# Reading the Interface of a Minibinder Against VapC33

The target is the ribonuclease VapC33, a bacterial toxin of the VapC family that cuts RNA. The site considered here poses a mixed chemical problem. Helices supply a greasy patch (I6, L10, Y11, I50) with polar N7 and T107 close by, and F17 adds an aromatic ring from a loop. Beside this patch stand two positively charged arginines, R49 and R55. R55 belongs to a loop, A54 to A58, that also offers backbone groups for hydrogen bonding. A binder must therefore cover grease, answer positive charge and satisfy exposed backbone, all with one small surface.

Every structure and every effect on binding described here was computed by a prediction model; none was measured in a laboratory.

Target sequence: MIIPDINLLLYAVITGFPQHRRAHAWWQDTVNGHTRIGLTYPALFGFLRIATSARVLAAPLPTADAIAYVREWLSQPNVDLLTAGPRHLDIALGLLDKLGTASHLTTDVQLAAYGIEYDAEIHSSDTDFARFADLKWTDPLRE

Starting binder sequence: MIVKFNVKTKPTYIENPTDFMRGADIADEVHDKLTSMPQEEYDAYAKEAKEKYDIDVELIDEN

Backbone model:
């Protein structure tokens, strides 16, 4: 199972980013492939927030278009919306305890907890994921 | 008179493909502080926001 980070979803959709061509190709290959994809509430709502934001983007998506992307992804046969199981919070709190701080890492910890709970690989260009010793992590845009 | 602000963070991070969520959170905080401060402090705070966070602030008049 692959769990994509917020940034990769933004790069795949927003043509103005220099990462767009690589992220779009990666996303198409992954969605059309055989590997299961786990979408998470933090990643989807992070995507919706940033993709529609005039504070962040020069040309934000209309809300309807951003929603259509999310619905399209969830309609694919190999794409699942992940829910937090009974262990999810304990995993997340354990990661925060090992880090000794929550600060800007709280979102990364939420995604890492999904990765550990589901024995999944986090796909992200954020090298902060290397901090989680038990986490499978790959930067699909470098390789 | 209602004073409005256009508060923008940079859309890309040059050195790290970065946490867009943090950039948006800082921009929202800057906006909230601007709406709660005296008008004479706007220019000084907008300069601080640019220097500290690389955030652009534009005053939007509704007159």

The starting binder, 63 residues long, is the first reference. Its strand 2 and the loop before it face the target's 54–58 loop, while its helix 1 crosses the greasy patch and the arginines.

## Strand 2 and the 54–58 loop

The P11R + M21E + K50E change is predicted to help binding. In the reference, the binder's P11 on strand 2 rests against target L57, and M21 on helix 1 lies against R49 and I50. In the mutant, R11 hydrogen-bonds to the backbone of A54, L57 and A58, while E21 sits against I6 and hydrogen-bonds to T107. K50 touches nothing before or after its swap. The binder also shifts, bringing Y13 against A58 and pairing the backbone of I14 with that of V56. A likely reason is that polar side chains now meet polar groups, though the swaps cannot be credited separately. This mutant becomes the reference.

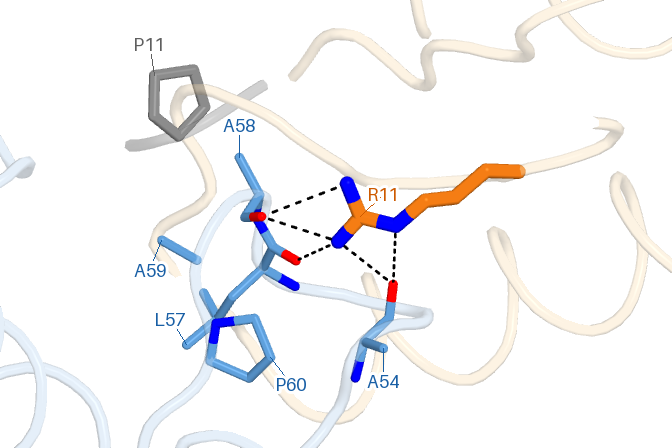
Close-up of P11R with the old binder laid onto the new pose, showing target residues A54, L57, A58, A59 and P60 in blue, the old side chain in gray and the new one in orange. In every panel, a dashed line is a polar contact in that particular model; some don't hold up in repeat predictions, and the text doesn't count them.

## The turn into helix 1

If T12Q + T18K + F20L is made, binding to the target is likely to be poorer, by the model's estimate. In the reference, T12 only brushes the 54–56 stretch, the backbone of T18 hydrogen-bonds to N7, and F20 fills the greasy patch formed by N7, L10, Y11, F17 and I50. For the mutant, the model settles on no reliable placement, so its new contacts cannot be read. Leucine is smaller than phenylalanine and has no ring, which may leave the patch less well filled. The reference stays.

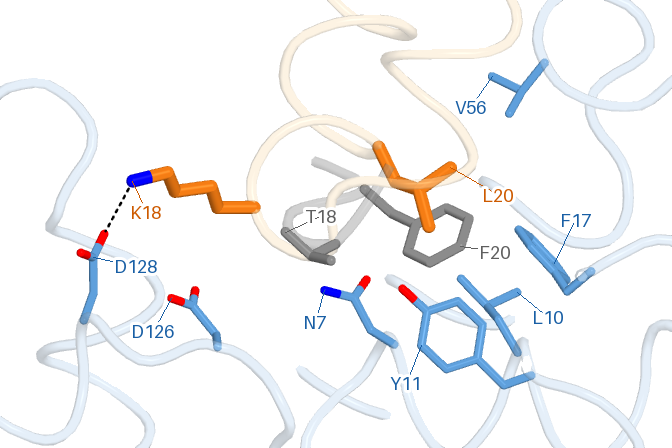
Close-up of F20L and T18K, with target residues N7, L10, Y11, F17, V56, D126 and D128.

Should T12Q + T18K + Q39E be made, recognition of the target is predicted to deteriorate. This mutant keeps F20, so the loss here cannot come from that position. Q39, on helix 2, has no lasting contact with the target in the reference, and T18 bonds through its backbone, which a side-chain swap need not abolish. The mutant's placement is again uncertain, and the known contacts do not explain the result. The reference is unchanged.

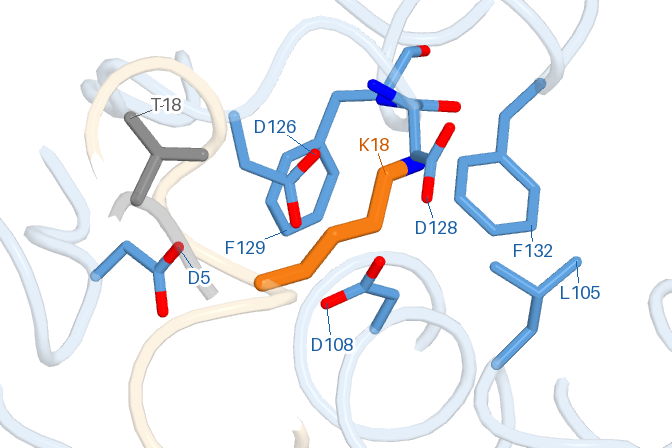
Close-up of T18K, the mutant laid onto the earlier design's pose, with target residues D5, L105, D108, D126, D128, F129 and F132.

Swapping in Y13S + F20L + R22E is predicted to leave the binder a weaker binder of the target. On strand 2, the reference's Y13 covers L57 and A58; on helix 1, F20 fills the greasy patch and R22 just grazes H104. No trustworthy pose emerges for the mutant. Serine is small and polar, so it probably cannot cover L57 as tyrosine does, but F20L or R22E may be equally to blame. The reference is kept.

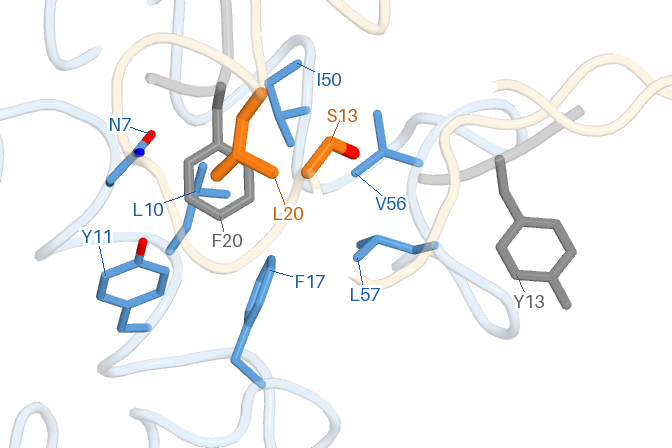
Close-up of F20L and Y13S, with target residues N7, L10, Y11, F17, I50, V56 and L57.

## Helix 1 near I6 and T107

The I14M + E21T + R22Q change is predicted to hurt binding. I14 lies against V56 and pairs with it backbone to backbone, E21 meets I6 and hydrogen-bonds to T107, and R22 has only its slight contact with H104. The model cannot place the mutant with confidence. One plausible reason is that threonine, shorter than glutamate, fails to reach T107, though the other swaps are not ruled out. The reference carries on as before.

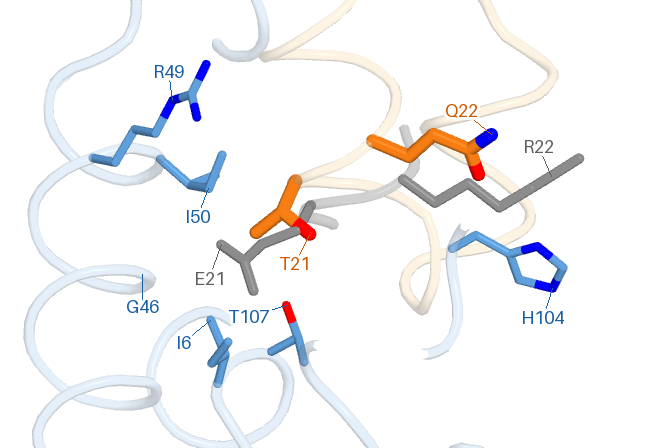
Close-up of E21T and R22Q, with target residues I6, G46, R49, I50, H104 and T107.

If D19V + E21I + D32E is made, binding to the target is predicted to be poorer. D19, in the loop before helix 1, sits near the target's D108 and D126, where like charges should repel, so D19V might have been expected to bring relief. D32E keeps its negative charge at a place that only skims R55. E21I is the swap with an evident cost: isoleucine's side chain cannot hydrogen-bond to T107. That is an inference, since the mutant's pose is unreliable. The reference remains.

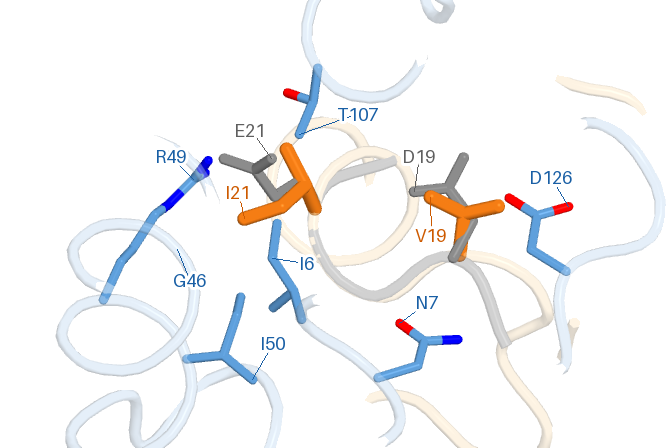
Close-up of E21I and D19V, with target residues I6, N7, G46, R49, I50, T107 and D126.

## The 17–18 loop and position 31

Should P17I + H31Y be made, recognition of the target is predicted to improve, and by a large margin. The backbone of residue 17 hydrogen-bonds to Y11 both before and after its swap. On helix 1, Y31 lies against R55 just as H31 did. T12 gains a hydrogen bond to the backbone of R55, while E21 loses its bond to T107. Tyrosine joins a larger ring than histidine's to a polar hydroxyl, which may suit R55, but the share owed to P17I is unknown. This mutant is the new reference.

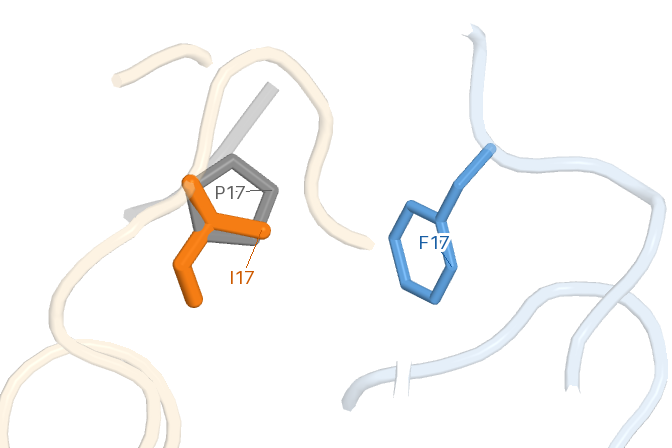
Close-up of P17I, with target residue F17.

Swapping in T12Q + T18K + I55V is predicted to leave the binder a stronger binder of the target. Q12 keeps the hydrogen bond to the backbone of R55 that T12 made. K18 gives up the backbone bond to N7, and residue 55 touches nothing either way. R11 loses its bonds to the backbone of A54 and L57 but keeps the one to A58. The contacts hardly account for a gain; one possible contribution is that D19 no longer sits close to the like-charged D128. T12Q and T18K also appeared in mutants predicted to be poorer, so their value seems to depend on the surrounding design. This mutant becomes the reference.

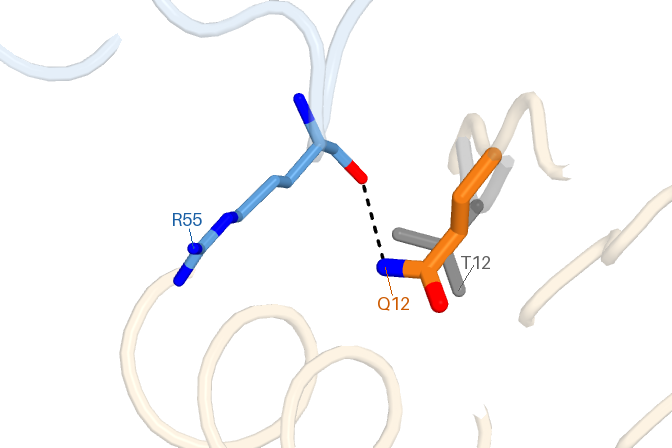
Close-up of T12Q, with target residue R55.

## Helix 1 beside the arginines

The K18T + D25T + Y31Q change is predicted to hurt binding severely. In the reference, K18 makes no lasting contact, D25 forms a salt bridge with R49, and Y31 lies against R55. The mutant has no dependable pose. Threonine carries no charge, so it cannot replace the salt bridge to R49, a probable part of the loss; glutamine also removes the ring facing R55. The reference stands.

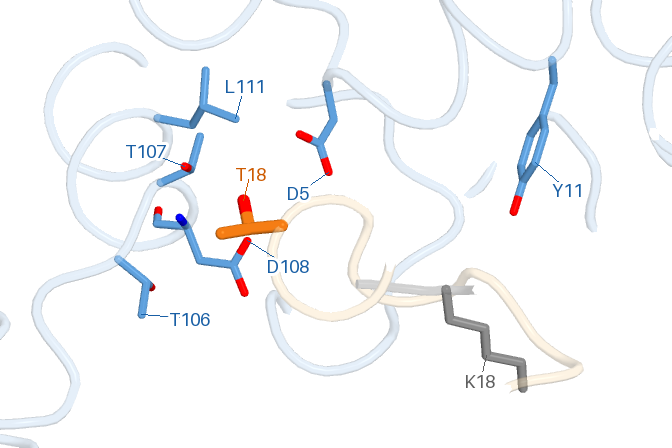
Close-up of K18T, the mutant laid onto the earlier design's pose, with target residues D5, Y11, T106, T107, D108 and L111.

If I14F + F20L + D32Y is made, binding to the target is predicted to be far poorer. Here the model does show where the contacts go. The binder shifts: F14 leaves V56 for G16, F17 and P18, its backbone bonding to Q19, and L20 touches only F17 and V56. Y32 loses the salt bridge that D32 made with R55. K8 picks up contacts with R55 and the backbone of A54 and L57, but R11 and Q12 lose their backbone bonds and Y13 leaves L57. The larger ring at position 14 may not fit the old arrangement. The reference is retained.

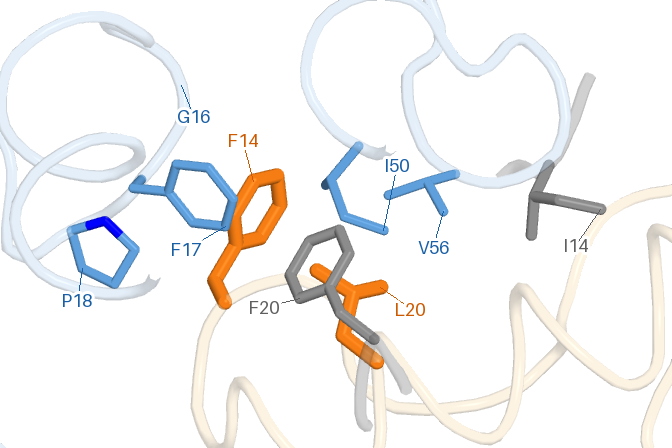
Close-up of F20L and I14F with the old binder laid onto the new pose, showing target residues G16, F17, P18, I50 and V56.

Should I14D + E21T + Y31W be made, recognition of the target is predicted to deteriorate greatly. The reference's I14 rests against V56, E21 now touches I6 and T107 without a hydrogen bond, and Y31 covers R55. The model is unsure where the mutant sits. A charged aspartate is a poor partner for greasy V56, which may explain part of the drop. Y31W keeps an aromatic ring but loses the hydroxyl, and its own effect is hidden. The reference does not change.

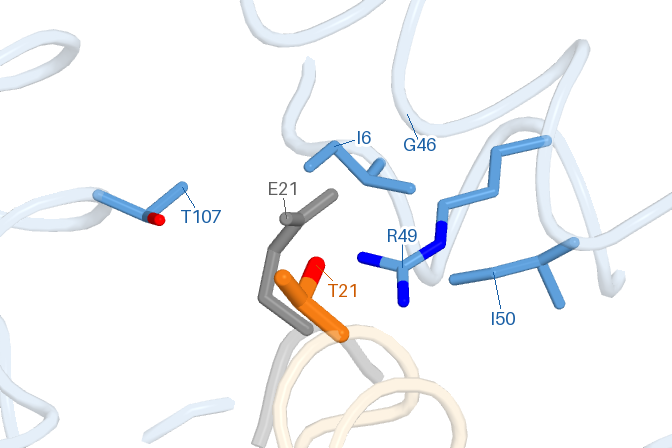
Close-up of E21T, with target residues I6, G46, R49, I50 and T107.

Swapping in I14T + E21K + D28M is predicted to leave the binder a much weaker binder of the target. D28, on helix 1, forms salt bridges with both R49 and R55. Methionine has no charge, so those attractions should vanish, a likely cost whatever the other swaps do. With no convincing pose for the mutant, the effects of I14T and E21K stay unresolved. The same reference goes forward.

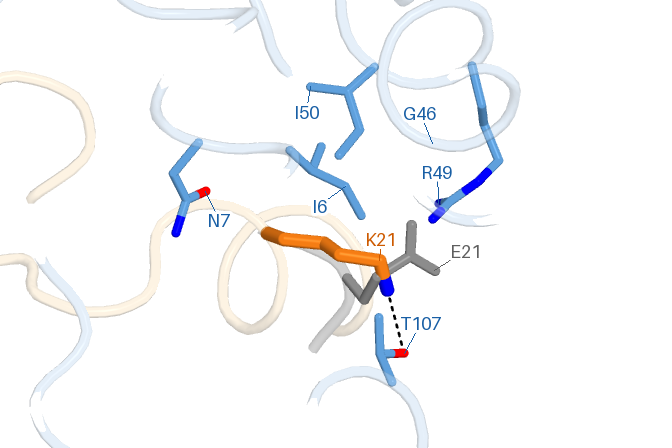
Close-up of E21K, with target residues I6, N7, G46, R49, I50 and T107.

## Strand 2 and the greasy patch together

The R11K + Y13L + K18F change is predicted to hurt binding badly. R11 hydrogen-bonds to the backbone of A58, Y13 covers L57 and A58, and K18 is free of lasting contacts. The mutant's position is too uncertain to interpret. Leucine is greasy but lacks tyrosine's ring and hydroxyl, so it may cover the loop less well; R11K and K18F could matter too. The reference holds its place.

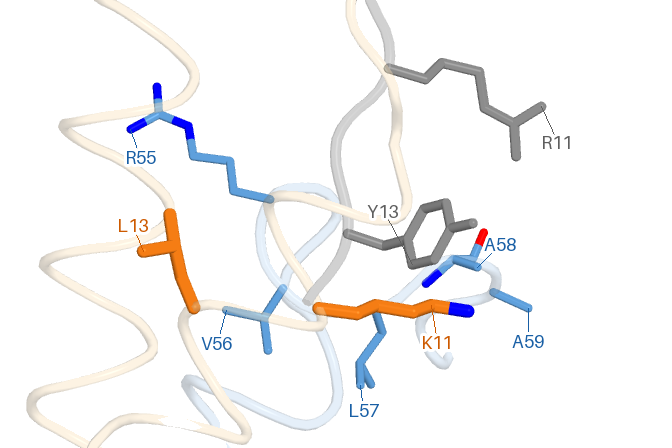
Close-up of Y13L and R11K, the mutant laid onto the earlier design's pose, with target residues R55, V56, L57, A58 and A59.

If Q12N + I14K is made, binding to the target is expected to be much poorer, according to the model. Q12 hydrogen-bonds to the backbone of R55, and its neighbor I14 lies against V56. Asparagine is a shorter version of glutamine, while lysine puts a positive charge where a greasy side chain met V56. That mismatch is a reasonable suspect, but no firm pose is available to confirm it. The reference persists.

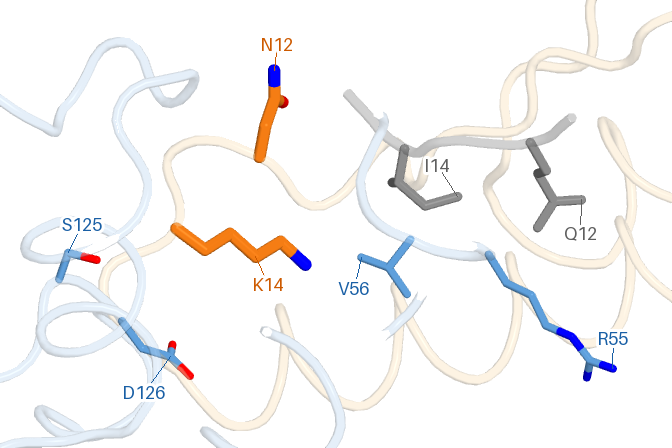
Close-up of I14K and Q12N, the mutant laid onto the earlier design's pose, with target residues R55, V56, S125 and D126.

Should Y13F + F20V + E21R be made, recognition of the target is predicted to deteriorate sharply. Y13F keeps the ring over L57 and A58 and drops only the hydroxyl. F20V is a larger cut, since valine is much smaller than the phenylalanine that fills the greasy patch, and this may weigh heavily. E21R reverses the charge beside I6 and T107. The model gives no secure placement, so the blame cannot be divided. The reference is not replaced.

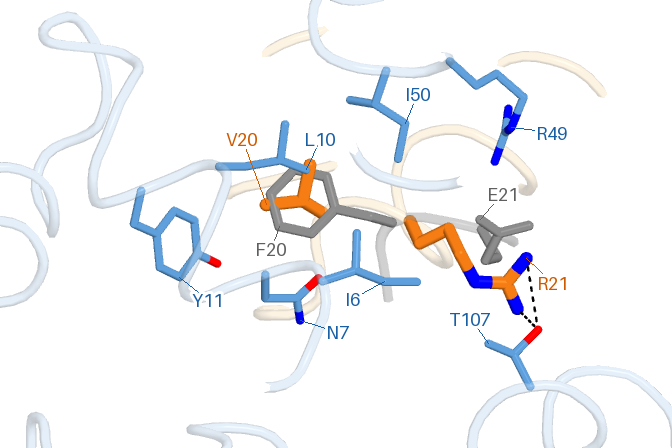
Close-up of F20V and E21R, with target residues I6, N7, L10, Y11, R49, I50 and T107.

Swapping in R11K + F20P is predicted to leave the binder a far weaker binder of the target. P20 still meets N7, L10, Y11 and F17 but loses I50, and K11 no longer holds the backbone of A58. Y13 also leaves L57. New contacts appear: I17 against F17, the backbone of K18 with Y11, and D19 with N7. They evidently do not compensate in the model. Proline's smaller, non-aromatic side chain may fill the patch less well. The reference is kept.

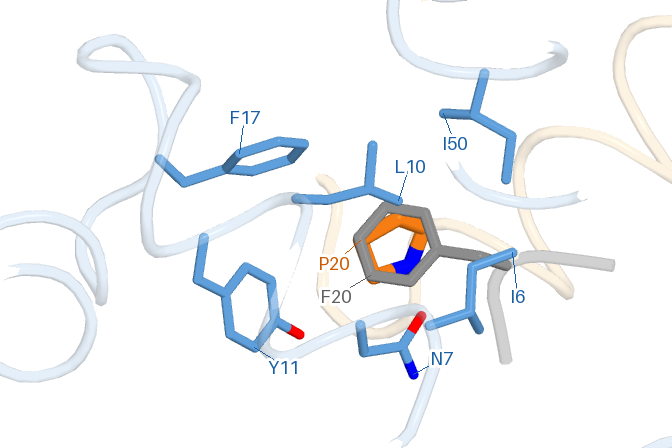
Close-up of F20P, with target residues I6, N7, L10, Y11, F17 and I50.

## The whole interface

The overall best is therefore the mutant that brought in T12Q + T18K + I55V on top of the earlier accepted swaps. It is predicted to bind far better than the starting design, and its modelled interface is confident.

Final binder sequence: MIVKFNVKTKRQYIENIKDFERGADIADEVYDKLTSMPQEEYDAYAKEAEEKYDVDVELIDEN

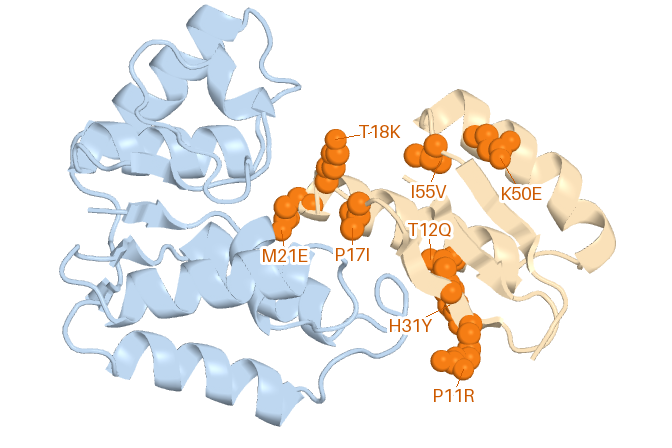
The whole final complex, with the target in pale blue, the binder in pale orange and the side chains that differ from the start as orange spheres.

## What this target wants from a binder

On the greasy patch, the predictions favor a large aromatic side chain at position 20. Leucine, valine and proline there all appear in poorer mutants, though always alongside other swaps. A24, which rests against I50, was never varied.

Against the 54–58 loop, they favor isoleucine at 14, facing V56, and tyrosine at 13, over L57 and A58. Larger, polar or charged replacements at 14 all coincide with losses, as does methionine. Position 11 appears to suit arginine, which reaches the backbone of A58; lysine accompanies losses. At 12, a side chain that can bond to the backbone of R55 seems useful, and glutamine does this in the final design.

Facing the arginines, the predictions favor negative charge at 25, 28 and 32, and tyrosine at 31. Losing the charge at any of these three positions coincides with a large predicted drop. Glutamate at 21 belongs to the best design, while threonine, isoleucine, lysine and arginine there do not improve it, but no mutant isolates its role.

The advice, then, is to avoid shrinking the aromatic at 20, placing charge against V56, or neutralizing the acids that face R49 and R55. Positions 17 and 18 deserve more caution: their swaps arrived in company, and T18K was predicted to fare differently in different designs.